# Antibody Fv designs against a KGK family protein

The target is a KGK family protein from Pleurocapsales, possibly a single domain of it. The site is a helical surface of aromatic and charged side chains, bordered by loops.

Target sequence: MELNEFLKQCEDDDVLCWKENLFKFKTIKYAIEYTFIHKIGNKITESLKQHHNINISDTNWFENGIPFSILKSGYKGWQKGKLKIKVVLEFEPDEPEKPESPLDDIRQDINEKNI

Starting Fv: VH: QVQLVQSGAEVKKPGSSVKVSCKASGGIFSRYMISWVRQAPGQGLEWMGRIVIKYDIANYAQKFQGRVTITADESTSTAYMELSSLRSEDTAVYYCASLNFYRSADDDDFMIWGQGTMVTVSS VL: DIQMTQSPSSLSASVGDRVTITCRASQGDDDDVAWYQQKPGKAPKLLIYDASRLHTGVPSRFSGSGSGTDFTFTISSLQPEDIATYYCQQDDLSSATFGGGTKVEIK

Structure prediction before any mutation:
Amino acid sequence: MELNEFLKQCEDDDVLCWKENLFKFKTIKYAIEYTFIHKIGNKITESLKQHHNINISDTNWFENGIPFSILKSGYKGWQKGKLKIKVVLEFEPDEPEKPESPLDDIRQDINEKNI
Amino acid sequence: QVQLVQSGAEVKKPGSSVKVSCKASGGIFSRYMISWVRQAPGQGLEWMGRIVIKYDIANYAQKFQGRVTITADESTSTAYMELSSLRSEDTAVYYCASLNFYRSADDDDFMIWGQGTMVTVSS
Amino acid sequence: DIQMTQSPSSLSASVGDRVTITCRASQGDDDDVAWYQQKPGKAPKLLIYDASRLHTGVPSRFSGSGSGTDFTFTISSLQPEDIATYYCQQDDLSSATFGGGTKVEIK
């Protein structure tokens, strides 16, 4: 799972709030990755089998991808590769982040190193 | 190959605690979920809880909530299960088992079991 | 926690018989069902994962099927070495519940 730049700067123990519910960032990340990797991958494979009679024995749609060959219109040959689904989690602030001051960065770094 | 080696057998008195270790070798420890499963003599398998190493998130079966603590130390590639307030009913073989969090049909180390640790609770 | 109701609790069959074991989950929409074989004094061995996928090195006489709440494990032709206890397991975000087990014996 990929994160946008805002979320890449967050820590696992950072707190999220939905209405009055507080929870850690890692809790949402785990729930999303678990669901896509362990639940949705199998459902995609089974949907292709059950609804389109396409019998793929692989469920690794996420992370590793599934080996495929593609013949594009107007091209002379099959191209080997992997079909891979990427999940991106993004946070879009209502207002742009203010730049941190150099002094705040230095002060914060000292506190982190003393723990 | 991933291997899981557990700590040795223990004999405990009622009311005490036990801490069983599970050391992983091979593979990438942060990619695993480590489950703890026990089996009393002549009984079935009972899932106790799990730790997701990447996120340091532990989940417990409702039956053990409040008595079990599952932790991991990435620097030593070791998971731990501590069970408190021991009773005679806690006499069992305790297994750790790894599952690759990023499930892959090509991964040889998809599911690995430790050898088991006998814990005997008697007065 | 999700409950897994496994049946039968024991069975006896002849070599060559088809053996069927079932598990029912108390809540639906879970395809992360696994089946394990356990012989006395040994750790369980994974046979089937994701309800129907055969683990590496497992004989083709073993199979799994089902979705939602109802799951089936089949041995198409029972062999003497298949004497064991079999367990289903449902695995989700926060729990991984085992069924009660099925002891399989030869008549």

All structures and mutational effects are computed predictions, not measurements. Numbering is sequential along each chain. Binder residues are marked VH or VL, and unmarked residues belong to the target. Each design is built on and compared with the best so far, called the working design.

## CDR-H3 and CDR-L2 around His38

Design 1 introduces VH M33L/N100L/A105S. VH Met33 and VH Asn100 graze His38, the former also Tyr34, while VH Ala105 brushes Asp58 and Asn60. Predicted binding is reduced. VH Ser105 gains a hydrogen bond to the Ser57 backbone and both leucines remain marginal, so the contacts do not explain the loss.

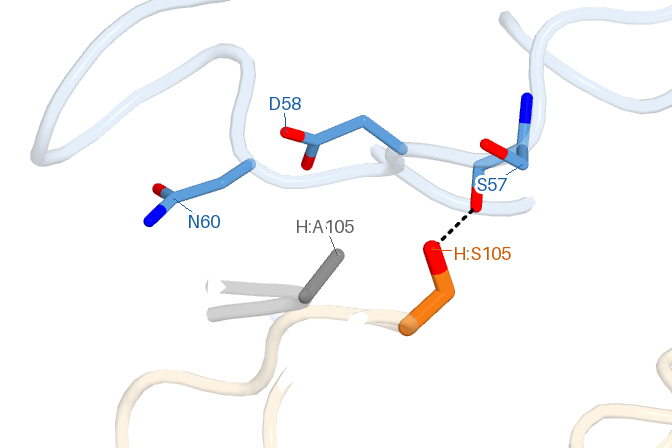
VH A105S near Ser57, Asp58 and Asn60, with the old side chain gray, the new one orange and target residues blue. Each close-up shows one of several predicted models, with close polar atoms joined by dashes; the text follows the consensus of the predictions, so the two can differ.

Design 2 combines VH S104I with VL D50Y/S52K. VH Ser104 and VL Ser52 only skim Asn60 and Glu46, respectively, and VL Asp50 rests against Asn42. Predicted affinity is higher, and this becomes the working design. VH Ile104 packs against Ile37 and bonds to Asn60 through its backbone. VL Tyr50 covers His38 and Asn42 and hydrogen-bonds to the His38 backbone, while VL Lys52 forms a salt bridge with Glu46. Added burial and charge pairing may both contribute.

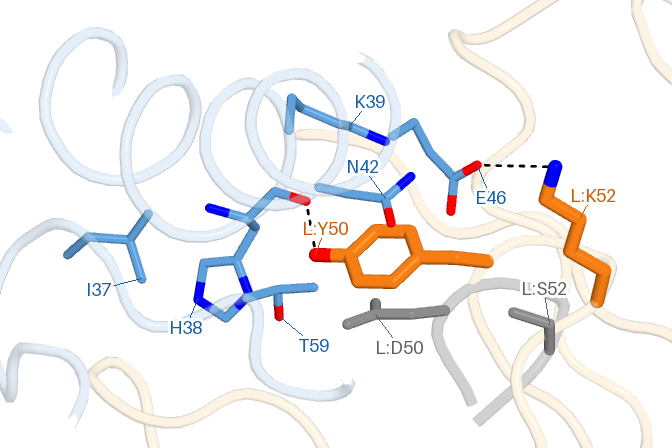
VL D50Y/S52K with His38, Asn42 and Glu46.

Design 3 carries VH I104S and VL Y50D/L93P, reverting the residues on Ile37 and His38 and replacing a leucine that lies against Tyr30, Ala31 and Tyr34. It is far inferior by the score. The restored polar residues bond to Thr59 and Asn42 but leave Ile37 and His38, and VL Pro93 packs against Tyr34 alone. The new hydrogen bonds apparently cannot replace the lost packing.

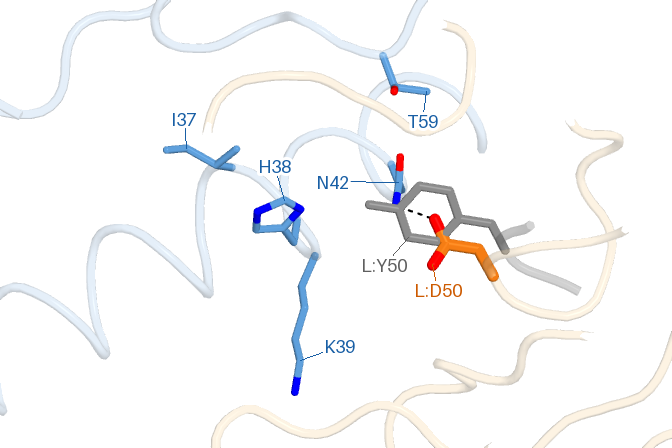
VL Y50D beside His38 and Asn42.

In design 4, the mutations are VH N100V/Y102F and VL Y49E. VH Asn100 grazes His38, VH Tyr102 contacts Ile37 and Glu63, and framework residue VL Tyr49 has no stable partner. The set is predicted to impair binding. VH Phe102 keeps the ring contacts and the other two make none, but VL Tyr50 loses its hold on His38, suggesting an indirect effect.

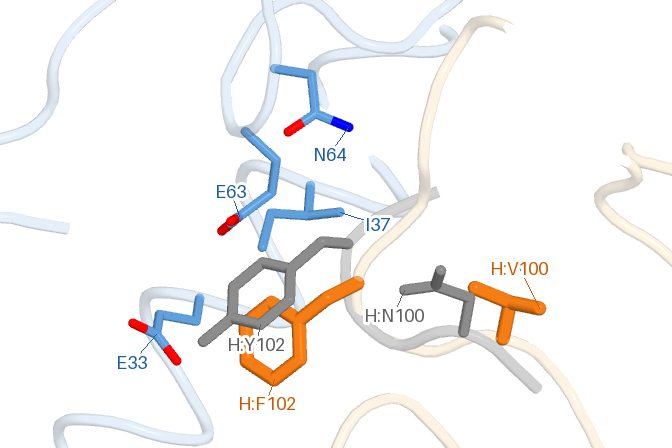
VH N100V/Y102F with Glu33, Ile37 and Glu63.

## CDR-L3 and the Tyr30–Tyr34 patch

Design 5 joins VH L99K/A105D to VL D91E/L93N. The two VH residues have little or no target contact. VL Asp91 bonds to Tyr34 and, through its backbone, Lys39, while VL Leu93 covers Tyr30, Ala31 and Tyr34. Predicted binding is improved, and all four mutations are carried forward. VL Glu91 keeps the Lys39 bond, VL Asn93 stays against both tyrosines, and neither new VH residue engages the target. The gain may be indirect, since VH Arg50 now bonds to Tyr30, VH Tyr102 bonds to Glu33, and VH Phe101 packs against His38.

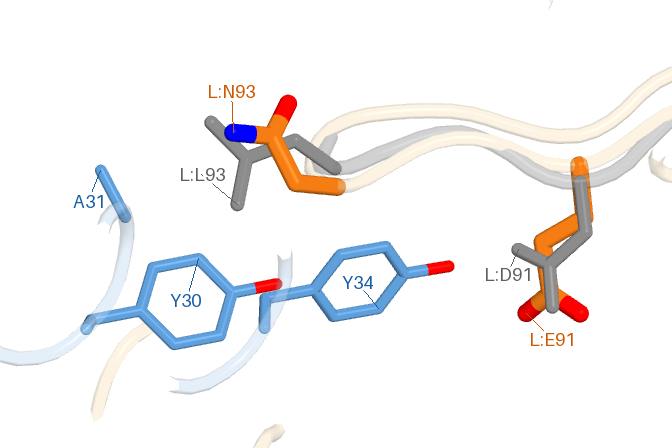
VL D91E/L93N with Tyr30, Ala31 and Tyr34.

Design 6 introduces VH Y55D/R103T and VL Y50Q/N93K. VH Tyr55 spans Lys26, Lys29, Tyr30 and Glu33, VH Arg103 touches Asn64, VL Tyr50 covers His38 and Asn42, and VL Asn93 meets Tyr30 and Tyr34. Predicted affinity is much lower. The complex cannot be placed reliably, so new contacts are unknown. Removing two interface rings and putting a carboxylate near Glu33 are plausible causes.

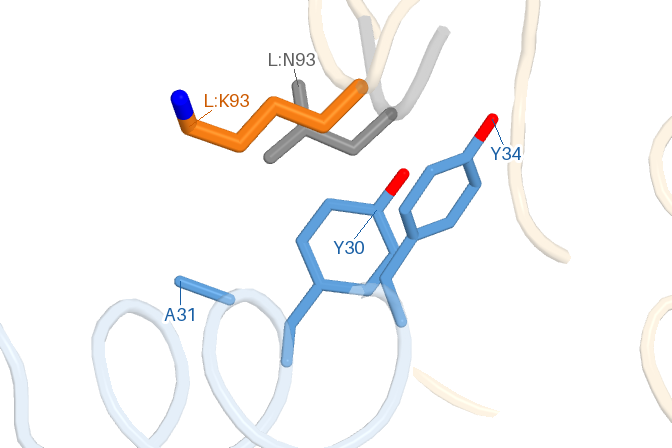
VL N93K near Tyr30 and Tyr34.

## The central helix and its neighboring loop

Design 7 comprises VH I104D and VL Y50L/R53K/D92N. VH Ile104 and VL Tyr50 both lie against His38 at this stage, VL Arg53 reaches Asn42, Glu46 and Thr59, and the VL Asp92 backbone bonds to Tyr34. Predicted binding is reduced. VL Asn92 preserves that bond, but VH Asp104 and VL Leu50 leave His38, and VL Lys53 retains only Thr59. VH Asp105 also comes close to Asp58, so repulsion may compound the lost contacts.

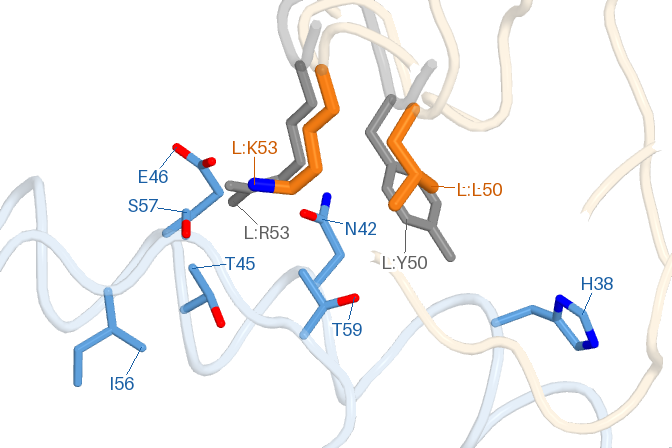
VL Y50L/R53K with His38, Asn42, Glu46 and Thr59.

Design 8 pairs VH R31N, at a residue that brushes Asn64, with reversions VH I104S and VL Y50D/N93L at residues contacting His38, Tyr30 and Tyr34. The result is inferior by the score. VH Asn31 has no steady partner, and VL Leu93 makes much the same contacts as asparagine. Lost His38 packing at VH 104 and VL 50 is the likelier cause.

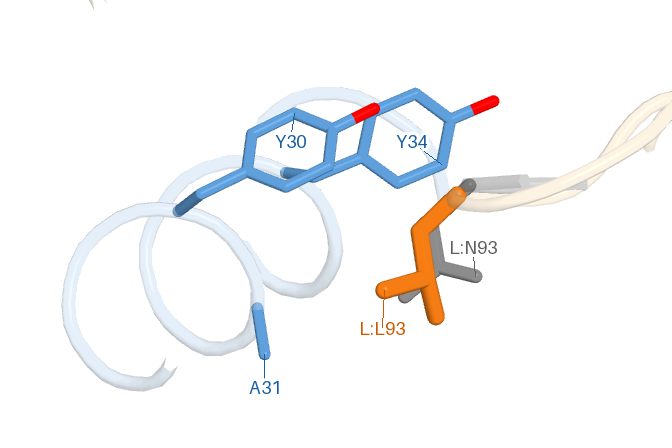
VL N93L with Tyr30, Ala31 and Tyr34.

Design 9 contains VH F101M/I104Y and VL D32E/Y50M. VH Phe101 touches Tyr30, Glu33, Tyr34, Ile37 and His38, VH Ile104 and VL Tyr50 share His38, and VL Asp32 pairs with Lys39. Predicted affinity is lower. VH Met101 keeps Tyr30 packing and a backbone bond to His38, while VL Glu32 keeps its salt bridge and adds Tyr34. VH Tyr104 and VL Met50 both miss His38, suggesting that shape matters there as well as bulk.

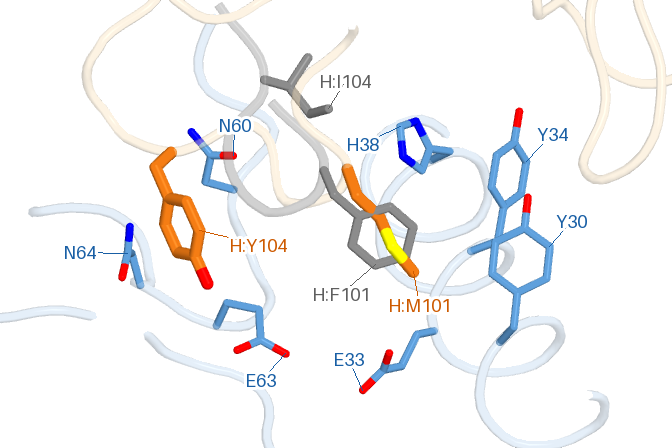
VH F101M/I104Y with Tyr30, Tyr34, His38 and Asn60.

Design 10 makes the mutations VH R103Q and VL R53K/E91S/D92Y. VH Arg103 rests on Asn64, VL Arg53 engages Asn42, Glu46 and Thr59, and the two CDR-L3 residues bond through their backbones to Lys39 and Tyr34. Together they are predicted to impair binding. Most contacts survive, and VH Gln103 adds a bond to Asn64. VL Lys53 trades Asn42 for the Ser57 backbone, but the contacts offer no clear explanation.

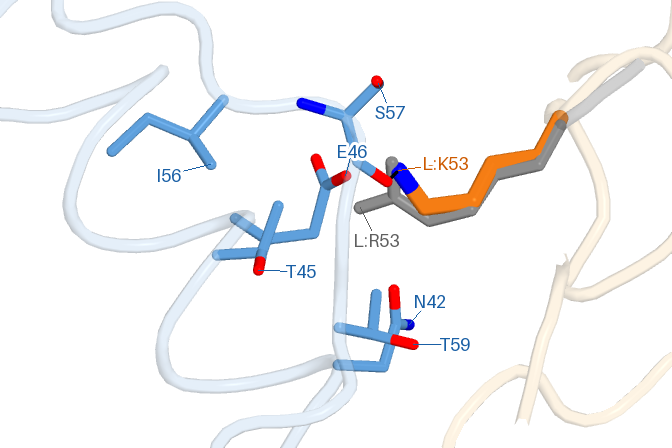
VL R53K among Asn42, Glu46, Ser57 and Thr59.

Design 11 combines VH I57L, at a residue lying on Lys26 and Tyr30, with VL Y50G/R53K, at the pair spanning His38, Asn42, Glu46 and Thr59. Predicted binding is sharply reduced. VH Leu57 retains only Tyr30, VL Gly50 has no lasting contact, and VL Lys53 merely skims Asn42 and Thr59. Without the neighboring ring, the lysine may be poorly positioned to pair with Glu46.

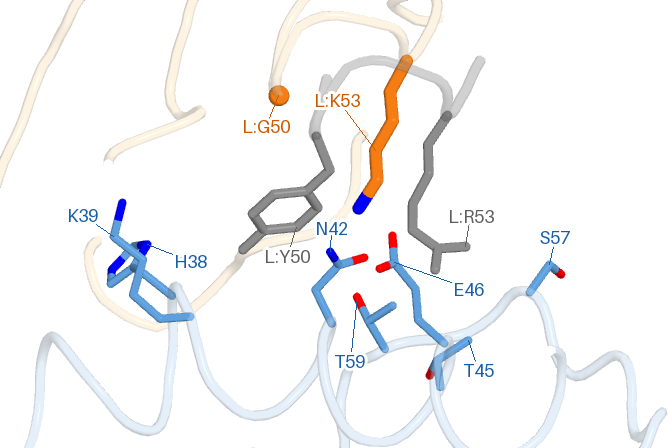
VL Y50G/R53K with His38, Asn42 and Glu46.

Design 12 carries VH F101Y/R103K and VL Y50E. VH Phe101 lies along the helix from Tyr30 to His38, VH Arg103 touches Asn64, and VL Tyr50 covers His38 and Asn42. The score ranks it as inferior. VH Tyr101 bonds to Glu33, and VH Lys103 moves toward Ile37, His38, Asn42 and Thr59. However, VL Glu50 and VH Ile104 lose His38 and VH Tyr102 loses its Glu33 bond, so the new interactions seem to displace established ones.

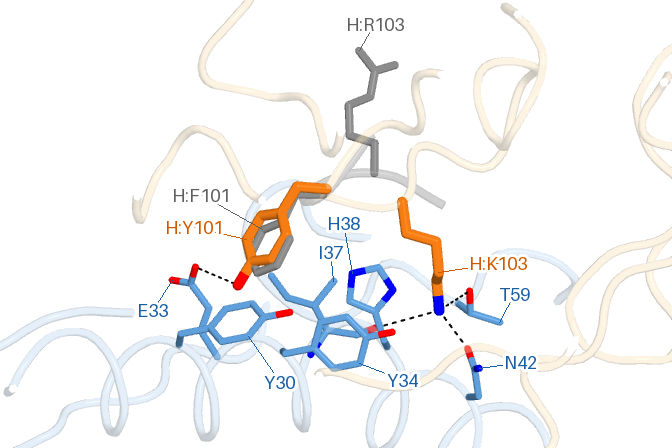
VH F101Y/R103K with Glu33, Ile37, His38 and Asn42.

## Contacts from Glu33 to Lys39

Design 13 introduces VH K54F and VL D29F/E91D/D92Y. VH Lys54 and VL Asp29 form salt bridges with Glu33 and Lys39, respectively, and the CDR-L3 pair makes backbone bonds to Lys39 and Tyr34. Predicted affinity is far lower, and no dependable binding geometry emerges. Three new rings may crowd these polar surfaces, although no single mutation can be blamed.

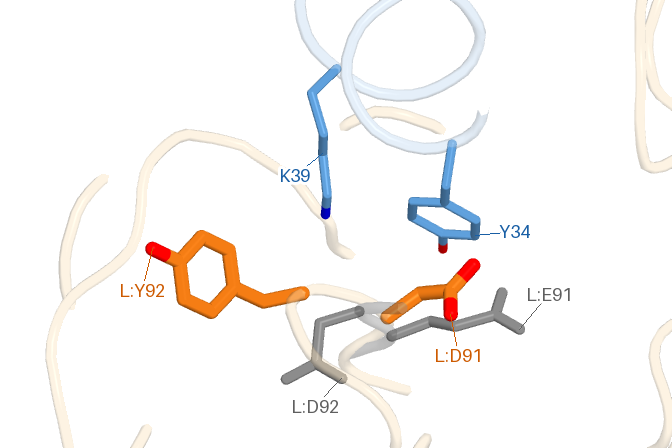
VL E91D/D92Y laid onto the earlier design's pose, near Tyr34 and Lys39.

Design 14 consists of VH Y55F/I104L and VL R53S/D92N. VH Tyr55 bonds to Glu33 and Lys26, VH Ile104 contacts His38 and Asn60, VL Arg53 links Asn42, Glu46 and Thr59, and VL Asp92 bonds to Tyr34. The mutations are predicted to impair binding severely. VH Phe55 still packs but loses both bonds, and VL Ser53 disengages. VH Leu104 keeps His38 while shifting its backbone bond to Thr59, and VL Asn92 keeps Tyr34. The lost polar contacts at VH 55 and VL 53 probably contribute.

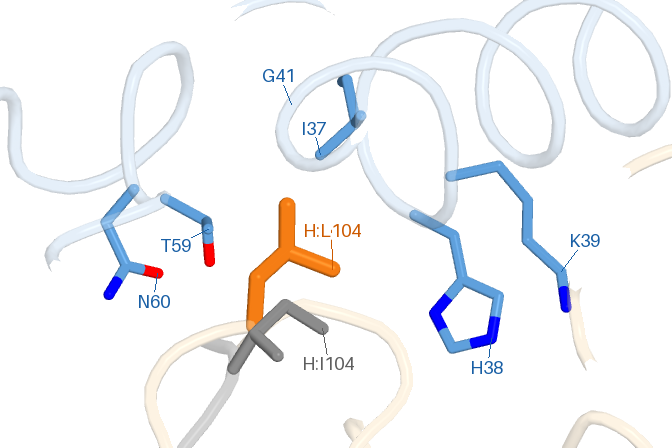
VH I104L with His38, Thr59 and Asn60.

Design 15 brings together VH R31N/F101L/D106N and VL D92T. VH Arg31 and VH Asp106 graze Asn64 and Asn60, respectively, VH Phe101 spans Tyr30 to His38, and the VL Asp92 backbone bonds to Tyr34. It is superior by the score, and the mutations are retained. Neither asparagine has a steady contact, VL Thr92 preserves the backbone bond, and VH Leu101 keeps only Tyr30 packing and its backbone bond to His38. VH Asn100 and VL Asp29 gain backbone bonds to His38 and Lys39, while VH Lys54 loses its salt bridge. A subtle reseating of the loops could explain the gain.

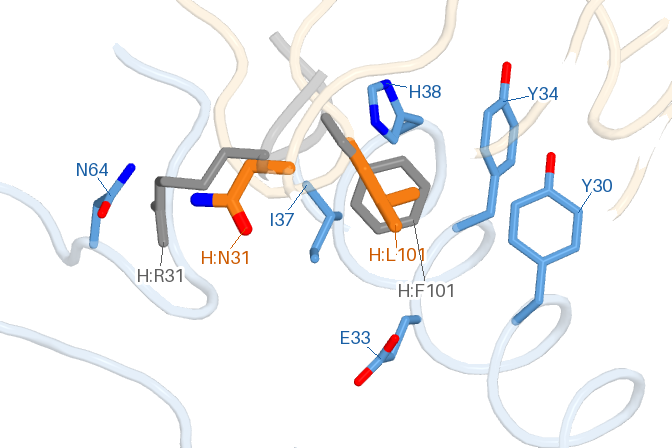
VH R31N/F101L with Tyr30, Tyr34, His38 and Asn64.

## The interface as a whole

Design 15 is the best overall, with a confidently modelled interface and predicted binding far better than at the start. It carries VH R31N/L99K/F101L/S104I/A105D/D106N and VL D50Y/S52K/D91E/D92T/L93N.

Final Fv: VH: QVQLVQSGAEVKKPGSSVKVSCKASGGIFSNYMISWVRQAPGQGLEWMGRIVIKYDIANYAQKFQGRVTITADESTSTAYMELSSLRSEDTAVYYCASKNLYRIDNDDDFMIWGQGTMVTVSS VL: DIQMTQSPSSLSASVGDRVTITCRASQGDDDDVAWYQQKPGKAPKLLIYYAKRLHTGVPSRFSGSGSGTDFTFTISSLQPEDIATYYCQQETNSSATFGGGTKVEIK

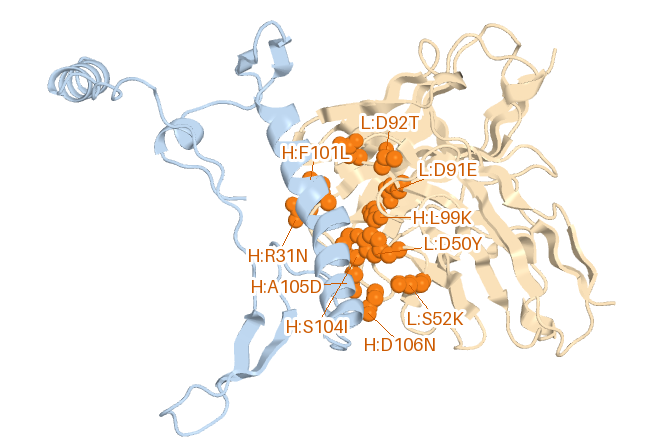
The final complex, with the target pale blue, the binder pale orange and side chains that differ from the start as orange spheres.

Although no mutation is tested alone, the predictions favor enclosing His38 with tyrosine at VL 50 and isoleucine at VH 104. They also favor complementary charges: VL Lys52 and VL Arg53 facing Glu46, and CDR-L1 aspartates facing Lys39 and Lys43. Around Tyr30, the preferred arrangement uses nonpolar VH Val52, VH Ile57 and VH Leu101, with VH Tyr55 and VH Tyr102 offering hydroxyls to Glu33.

VH 101 needs no ring, and VL 91–93 rely largely on backbone bonds that tolerate several side chains. The changes to avoid, by these predictions, are replacing VL Tyr50, VH Ile104 or VH Tyr55, shortening VL Arg53, and swapping several charged contact residues for aromatics at once.